Designing an antibody Fv against ribosomal protein uL18

The target is the large ribosomal subunit protein uL18 from Lachnoclostridium phytofermentans, possibly one domain of it.

Target sequence: MVKKVNKSEVRIKKHNRIRNRFSGTPTRPRLAVFRSNNHMYAQIIDDTVGNTLVSASTLEKGVKAELEKTNDVAAAAMLGTVIAKKALEKGITTVVFDRGGFIYQGKVQALAEAAREAGLNF

Starting antibody, VH and VL: VH: QVQLVESGGGVVQPGRSLRLSCASSGFTLRKYQIHWVRQPPGKGLEWVAFITPVLDEKYYSDSVKGRFTISRDNSKNTVYLQMNSLRAEDTALYYCARLVKYEGGGGGLDYWGQGTLVTVSS VL: EIVLTQSPSSLSASVQDRVTITCRASQVISDALAWFQQKPGKAPKLLIYAASNLQSGVPSRFRGSGSGTDFTLTISSLQPEDFATYYCQQNLFLPWTFGGGTKVDIK

Every structure and every verdict on binding here was computed, and nothing was measured in the laboratory. Residues are numbered sequentially along each chain shown, not by an antibody scheme.

The first candidate carried two replacements, VH Glu103 to Asp in CDR-H3 and VL Asn91 to Tyr in CDR-L3. Glu103 had no steady contact with the target. Asn91 made backbone hydrogen bonds to the target's Thr93 and Thr94. Together the replacements were predicted to be beneficial, by a plain margin, and this candidate became the parent. Tyr91 kept both backbone bonds and added side-chain packing on Thr94, while Asp103 only grazed Phe122. The larger aromatic side chain probably helped by covering more of the target's threonine loop, though the pair was never separated.

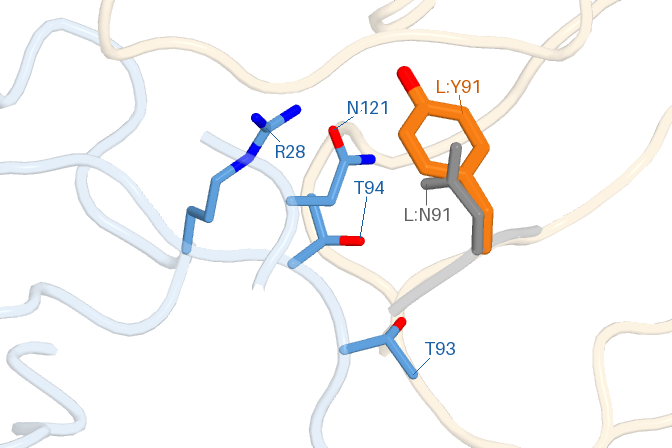
Close-up of VL Asn91 to Tyr near the target's Arg28, Thr93, Thr94 and Asn121, with the old side chain gray, the new one orange and the target's residues blue. Only one of the repeated predictions is pictured each time, with dashes for its possible hydrogen bonds; the text follows the consensus of the predictions, so the two can differ.

The next candidate paired VH Leu55 to Ile, in CDR-H2, with VL Leu94 to Ile, in CDR-L3. In the parent, Leu55 packed on the target's Glu117 and Ala118. Leu94 packed on Gly91 and Thr93 and shared a backbone-to-backbone hydrogen bond with Gly91. The verdict was that the pair was predicted to be strongly deleterious, so the parent stayed. Yet Ile94 kept all of Leu94's contacts, and Ile55 lost only the one with Glu117. The contacts do not account for so large a drop, and neither replacement can be blamed alone.

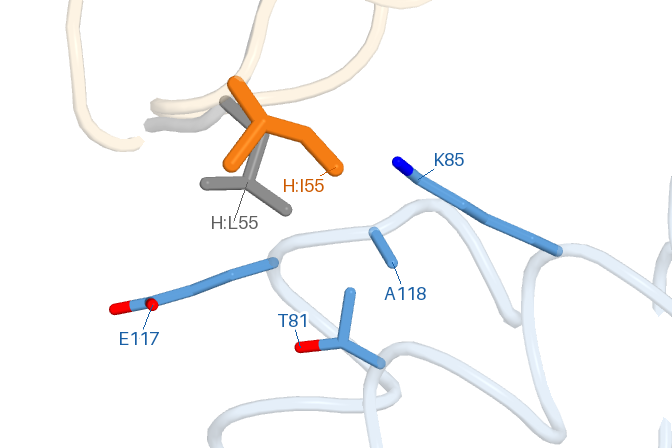
Close-up of VH Leu55 to Ile near the target's Thr81, Lys85, Glu117 and Ala118.

A single replacement followed, VH Gly107 to Pro in CDR-H3. The glycine's backbone had been hydrogen bonded to the target's Asn121. Proline here was predicted to be deleterious, and the parent was kept. Pro107 packed on Thr94 and Asn121 instead, and VH Gln33 gained a hydrogen bond to Asn121. Against that, VH Leu99 lost its packing on Asn121 and Leu55 lost Glu117. Proline is bulkier and stiffer than glycine, which may have disturbed the way this loop settled on the target.

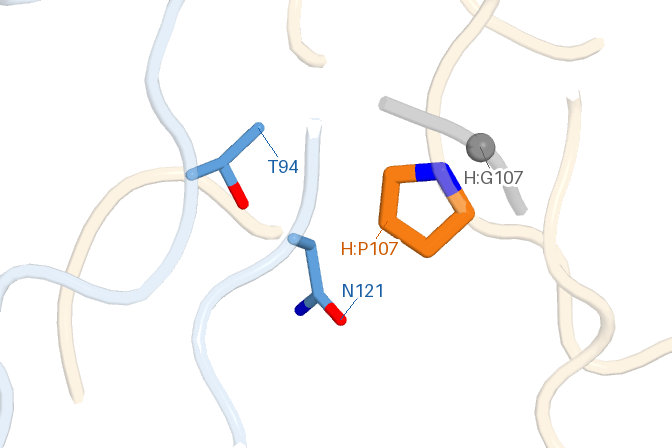
Close-up of VH Gly107 to Pro near the target's Thr94 and Asn121.

Next came VH Gly105 to Ala in CDR-H3, together with VL Ser30 to Tyr in CDR-L1. Gly105 made a backbone hydrogen bond to the target's Arg28, and Ser30 packed on Thr27 and Arg28. As a pair they were predicted to be neutral, which left the parent in place. Ala105 kept its backbone bond. Tyr30 reached much further, packing on Pro26, Thr27, Arg28, Pro29, Asp46 and Thr48, with a hydrogen bond to Asp46. All that extra contact brought no predicted gain; perhaps holding a large side chain at the edge of the site cost as much as it returned.

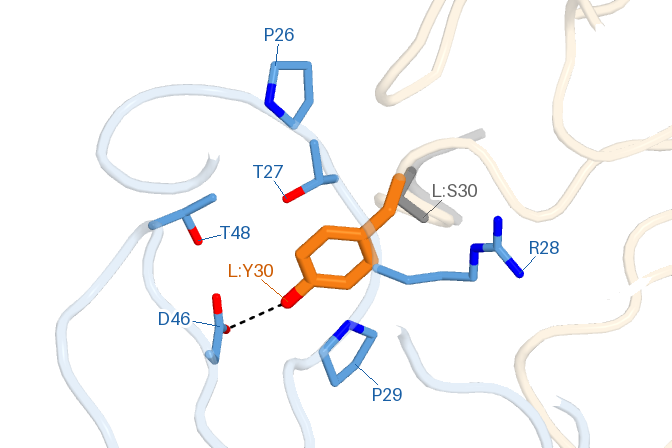
Close-up of VL Ser30 to Tyr near the target's Pro26, Thr27, Arg28, Pro29, Asp46 and Thr48.

Two VH replacements made up the following candidate: Val54 to Tyr in CDR-H2 and Gly106 to Ala in CDR-H3. Val54 packed on the target's Glu117. Gly106 sat close to Arg28, Thr94, Val95, Asn121 and Phe122 without pressing firmly on any of them. This combination was predicted to be deleterious and was not carried forward. Tyr54 still packed on Glu117, and Ala106 now packed on Asn121, but Gly105 lost its backbone hydrogen bond to Arg28 and Leu55 lost Glu117. One reading is that even a methyl group at 106 crowded the loop, though Tyr54 may share the blame.

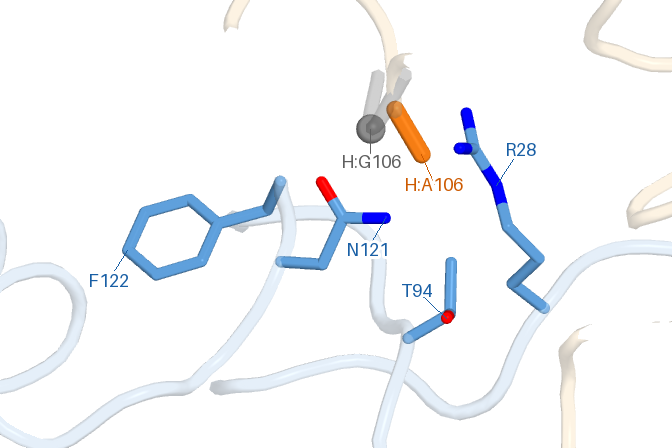
Close-up of VH Gly106 to Ala near the target's Arg28, Thr94, Asn121 and Phe122.

Four replacements were then made at once: VH Tyr59 to Leu in CDR-H2, VH Gly104 to Val in CDR-H3, VL Ser30 to Asp in CDR-L1 and VL Phe93 to Ser in CDR-L3. Tyr59 packed on the target's Leu88 and Phe93 on Ile92. Ser30 packed on Thr27 and Arg28, while Gly104 had only light contact with Val96, Arg116 and Phe122. The set was predicted to be strongly deleterious, and the parent stood. The modelled complex was too uncertain for new contacts to be read. Losing two aromatic rings that faced greasy target residues is a likely contributor, but four simultaneous changes cannot be ranked.

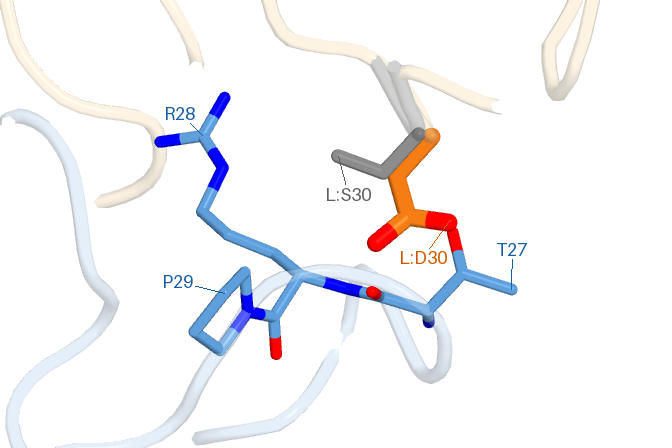
VL Ser30 to Asp laid onto the earlier design's pose, near the target's Thr27, Arg28 and Pro29.

Another candidate combined VH Thr52 to Gln in CDR-H2 with VL Ser30 to Lys in CDR-L1. In the parent, Thr52 packed on the target's Ala118 and Gly119, and Ser30 on Thr27 and Arg28. These two were also predicted to be strongly deleterious, so nothing changed in the parent. Again the prediction settled on no trustworthy placement. A longer, polar glutamine may fit poorly against small Ala118 and Gly119, but the separate effect of Lys30 is unknown.

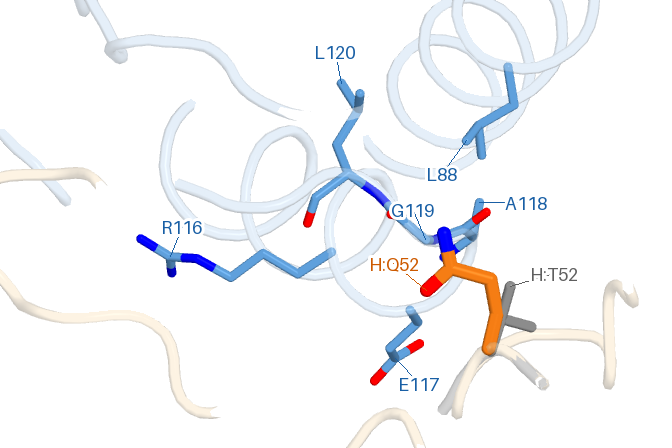
VH Thr52 to Gln laid onto the earlier design's pose, near the target's Leu88, Arg116, Glu117, Ala118, Gly119 and Leu120.

The next test was a single replacement in CDR-L3, VL Leu92 to Val. Leu92 packed on the target's Pro29 and Thr94, and its backbone was hydrogen bonded to Thr93. The shorter side chain was predicted to be strongly deleterious, and the parent remained. Val92 kept the backbone bonds to Thr93 but gave up Pro29 and Thr94, packing on Thr27 instead. Neighbors shifted too: VL Ile29 packed on Thr27 and VL Ala32 on Thr94. Since valine is smaller than leucine, the likely cause is a poorly filled contact beside Pro29 and Thr94.

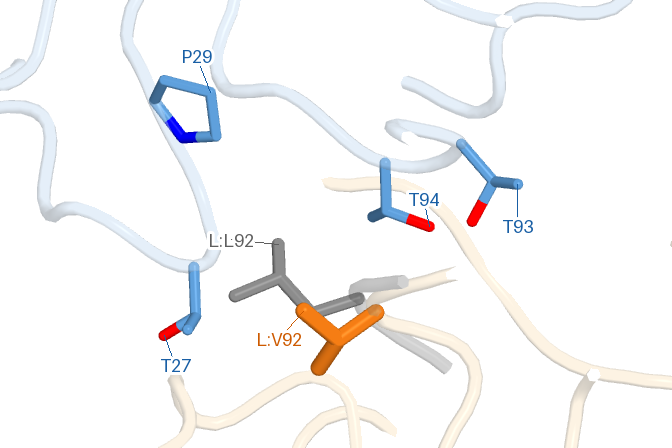
Close-up of VL Leu92 to Val near the target's Thr27, Pro29, Thr93 and Thr94.

Four more replacements arrived together: VH Pro53 to Arg in CDR-H2, VH Gly104 to Ile and Gly105 to Ser in CDR-H3, and VL Trp96 to Tyr in CDR-L3. Pro53 packed on the target's Glu117, Gly104 lay lightly against Val96, Arg116 and Phe122, and Gly105 held its backbone bond to Arg28. Trp96 both packed on Thr93 and hydrogen bonded to it. The group was predicted to be strongly deleterious, leaving the parent untouched. With no reliable placement of the complex, its failure cannot be traced to one residue. An arginine near Glu117 looks reasonable on charge alone, which shows how little a single favorable pairing guarantees.

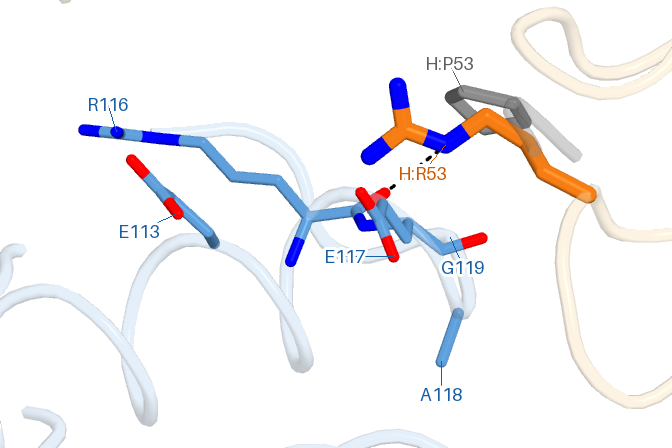
Close-up of VH Pro53 to Arg near the target's Glu113, Arg116, Glu117, Ala118 and Gly119.

A further set of four spanned both chains: VH Glu57 to Asp in CDR-H2, VH Lys101 to Ile in CDR-H3, VL Ser30 to Ala in CDR-L1 and VL Phe93 to Tyr in CDR-L3. Glu57 packed on the target's Lys85 and formed a salt bridge with it, whereas Lys101 had no steady contact. Ser30 packed on Thr27 and Arg28, and Phe93 on Ile92. The set was predicted to be beneficial, plainly so, and it became the new parent. Asp57 kept the salt bridge, Ala30 kept Ser30's packing and Tyr93 stayed on Ile92. Ile101 now packed on Asn121 and Phe122. Some contacts were lost, including Gly107's backbone bond to Asn121. Swapping an idle charged side chain for a greasy one near Phe122 may have helped, but the credit belongs to the set.

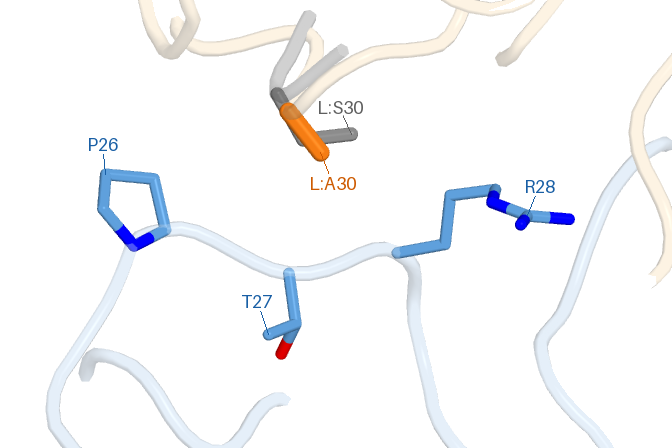
Close-up of VL Ser30 to Ala near the target's Pro26, Thr27 and Arg28.

Position 105 of CDR-H3 then returned by itself, with VH Gly105 to Leu. The glycine's backbone was hydrogen bonded to the target's Arg28. Leucine was predicted to be beneficial, again by a plain margin, and the candidate became the parent. Leu105 itself made only slight contact with Arg28 and Phe122. The notable gain was nearby, where VH Asp103 now formed a salt bridge with Arg116, while Ile101 kept Asn121 but lost Phe122. The benefit may therefore be indirect, through the opposite charges brought together at Asp103 and Arg116.

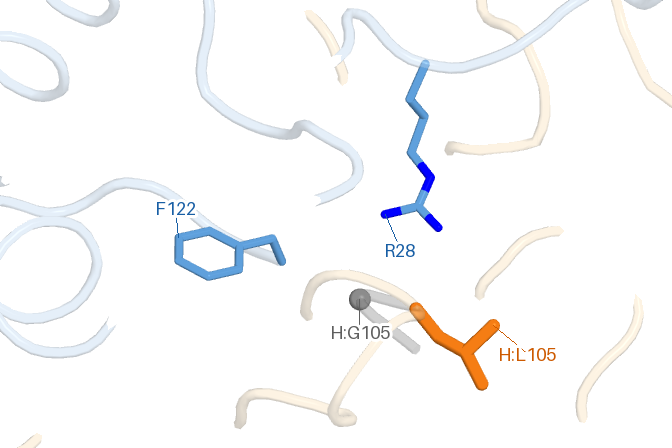
Close-up of VH Gly105 to Leu near the target's Arg28 and Phe122.

The same loop was altered again by VH Ile101 to Asn and VH Asp103 to Trp. In the new parent, Ile101 packed on the target's Asn121 and Asp103 held the salt bridge with Arg116. The two replacements were predicted to be deleterious, and the parent was retained. Trp103 packed on Arg116, and Asn101 touched Arg116 and Phe122 only weakly. Leu99 and Gly107 regained contacts with Asn121, but Gln33 lost its hydrogen bond there. Packing on Arg116 probably did not make up for the lost negative charge.

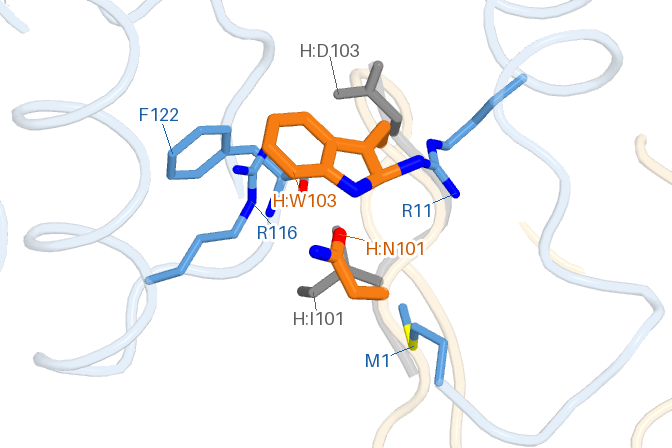
VH Asp103 to Trp and VH Ile101 to Asn, with the old binder laid onto the new pose, near the target's Met1, Arg11, Arg116 and Phe122.

Four replacements followed: VH Leu105 to Glu in CDR-H3, VL Asp31 to Tyr in CDR-L1, and VL Leu94 to Asp and Trp96 to Ser in CDR-L3. Leu105 barely met the target's Arg28 and Phe122, while Asp31 had a salt bridge with Arg28. Leu94 packed on Gly91 and Thr93 and shared a backbone bond with Gly91; Trp96 packed on and hydrogen bonded to Thr93. Collectively they were predicted to be strongly deleterious, and the parent held. No dependable placement emerged. The set removed a matched charge and two large nonpolar side chains, any of which could plausibly matter.

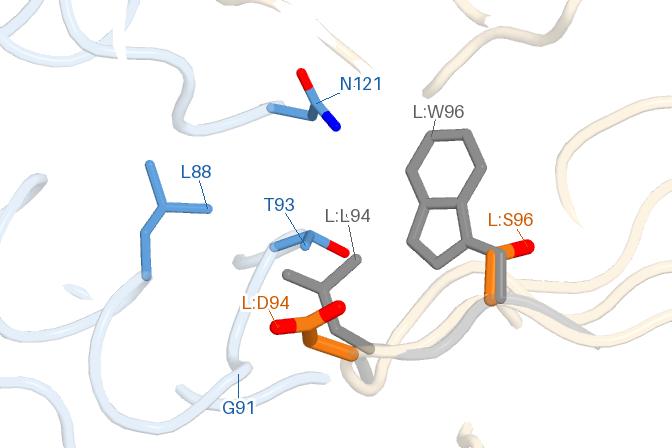
VL Leu94 to Asp and VL Trp96 to Ser laid onto the earlier design's pose, near the target's Leu88, Gly91, Thr93 and Asn121.

Then came VH Asp103 to Asn and Gly106 to Ala in CDR-H3, with VL Leu92 to Val and Leu94 to Ile in CDR-L3. Asp103 held its salt bridge with the target's Arg116, and Gly106 lay loosely near Arg28, Thr94, Asn121 and Phe122. Leu92 packed on Arg28, Pro29 and Thr94 and kept its backbone bonds to Thr93; Leu94 sat on Gly91 and Thr93 with its backbone bond to Gly91. This mixture was predicted to be strongly deleterious, so the parent continued. Asn103 had no steady contact, and Val92 kept Pro29 but not Arg28 or Thr94. Ile94 held its contacts, and Ala106 packed on Asn121. The smaller Val92 fits its earlier failure alone, while the uncharged Asn103 is a second suspect.

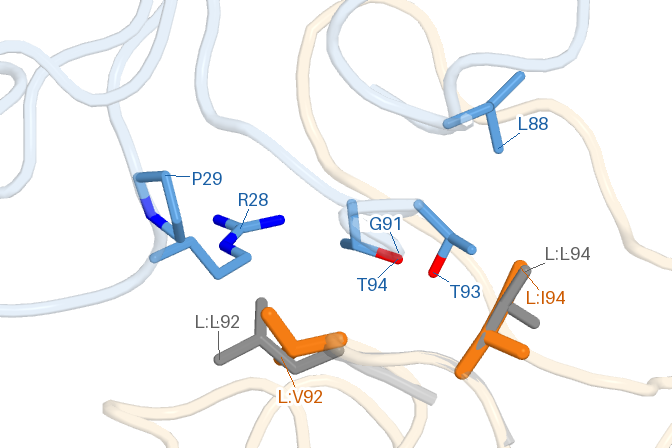
Close-up of VL Leu92 to Val and VL Leu94 to Ile near the target's Arg28, Pro29, Leu88, Gly91, Thr93 and Thr94.

Four VH positions changed next: Asp57 to Ala and Tyr59 to Trp in CDR-H2, and Ile101 to Asp and Gly106 to Leu in CDR-H3. Asp57 had a salt bridge with the target's Lys85, Tyr59 packed on Leu88 and Ile101 on Asn121. Gly106 was near Arg28, Thr94, Asn121 and Phe122 without firm contact. The combination was predicted to be strongly deleterious and was set aside. Its contacts could not be read with confidence. Removing the charge opposite Lys85 is a reasonable suspect, but only one of several.

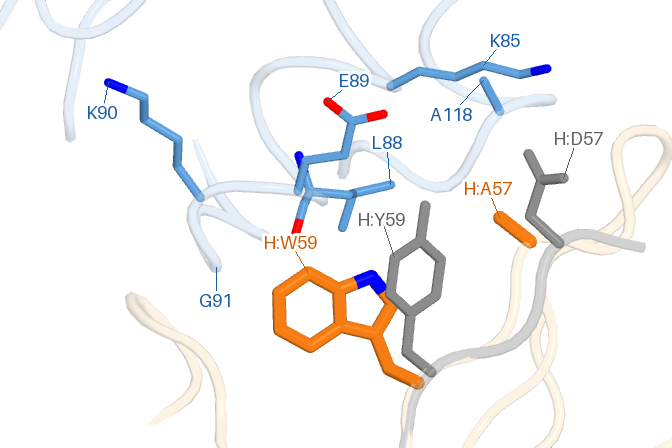
VH Tyr59 to Trp and VH Asp57 to Ala laid onto the earlier design's pose, near the target's Lys85, Leu88, Glu89, Lys90, Gly91 and Ala118.

Position 92 was then revisited alone, with VL Leu92 to Ile in CDR-L3. Leu92 packed on the target's Arg28, Pro29 and Thr94, with backbone bonds to Thr93. Isoleucine was predicted to be neutral, and the parent was kept. Ile92 preserved the backbone bonds and the packing on Arg28 and Pro29 but lost Thr94, while VL Tyr93 gained contact with Pro29. Isoleucine matches leucine in size, which may explain why it was tolerated where the smaller valine was not.

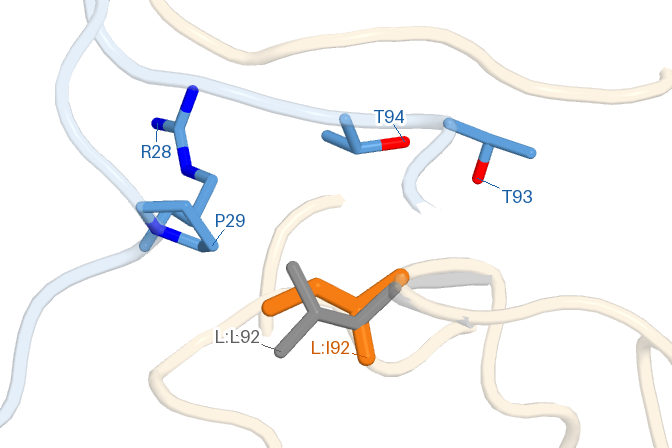
Close-up of VL Leu92 to Ile near the target's Arg28, Pro29, Thr93 and Thr94.

One more single replacement went into CDR-H2, VH Tyr59 to Gly. Tyr59 packed on the target's Leu88. Glycine was predicted to be strongly deleterious, and the parent survived unchanged. No credible placement was obtained. Glycine has no side chain to cover Leu88, so the loss of that aromatic contact is the simplest explanation.

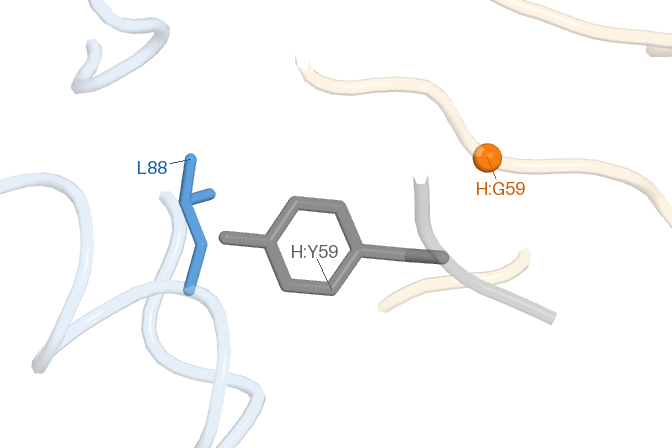
Close-up of VH Tyr59 to Gly near the target's Leu88.

That ended the series. The best design overall was the candidate that introduced VH Leu105, built on the two earlier improvements. It differs from the start by VH Asp57, Ile101, Asp103 and Leu105, and by VL Ala30, Tyr91 and Tyr93, and it was predicted to be a much better binder than the starting antibody.

Final antibody, VH and VL: VH: QVQLVESGGGVVQPGRSLRLSCASSGFTLRKYQIHWVRQPPGKGLEWVAFITPVLDDKYYSDSVKGRFTISRDNSKNTVYLQMNSLRAEDTALYYCARLVIYDGLGGGLDYWGQGTLVTVSS VL: EIVLTQSPSSLSASVQDRVTITCRASQVIADALAWFQQKPGKAPKLLIYAASNLQSGVPSRFRGSGSGTDFTLTISSLQPEDFATYYCQQYLYLPWTFGGGTKVDIK

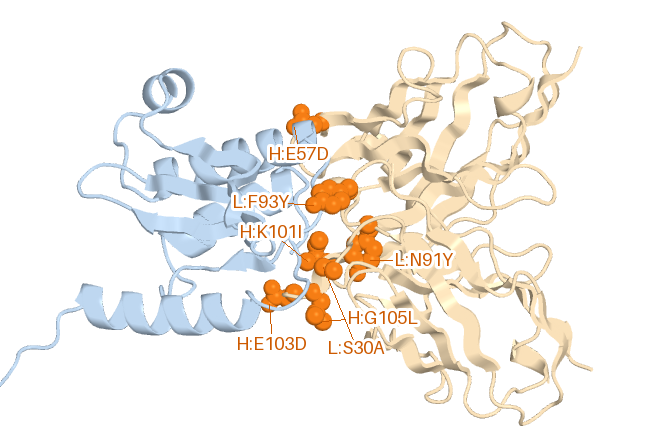
The whole final complex, with the target pale blue, the binder pale orange and the side chains that differ from the start shown as orange spheres.

So what does this target want from a binder? The predictions favor acids facing its basic residues: VH Asp57 for Lys85, VH Asp103 for Arg116 and VL Asp31 for Arg28. Changes that removed these charges all fared badly, though always in company. They also favor an aromatic side chain at VH 59 over Leu88, where glycine alone was enough to ruin the prediction; leucine and tryptophan failed only within larger sets. In CDR-L3, position 92 needs the bulk of leucine or isoleucine, since valine alone was too little. Leu94 and Trp96 are best left alone, and an aromatic at 93 suits Ile92, although those lessons come from combined changes.

In CDR-H3, leucine at 105 helped by itself and proline at 107 hurt by itself. Glycine at 106 looks safest, because every set that replaced it did worse. A nonpolar residue at 101 is favored more tentatively. At VL 30, small alanine sat in a successful set, and the far-reaching tyrosine brought no predicted gain. The broader caution is that more contacts did not reliably mean a better prediction: keeping matched charges and well-filled nonpolar contacts appears to matter more than adding reach.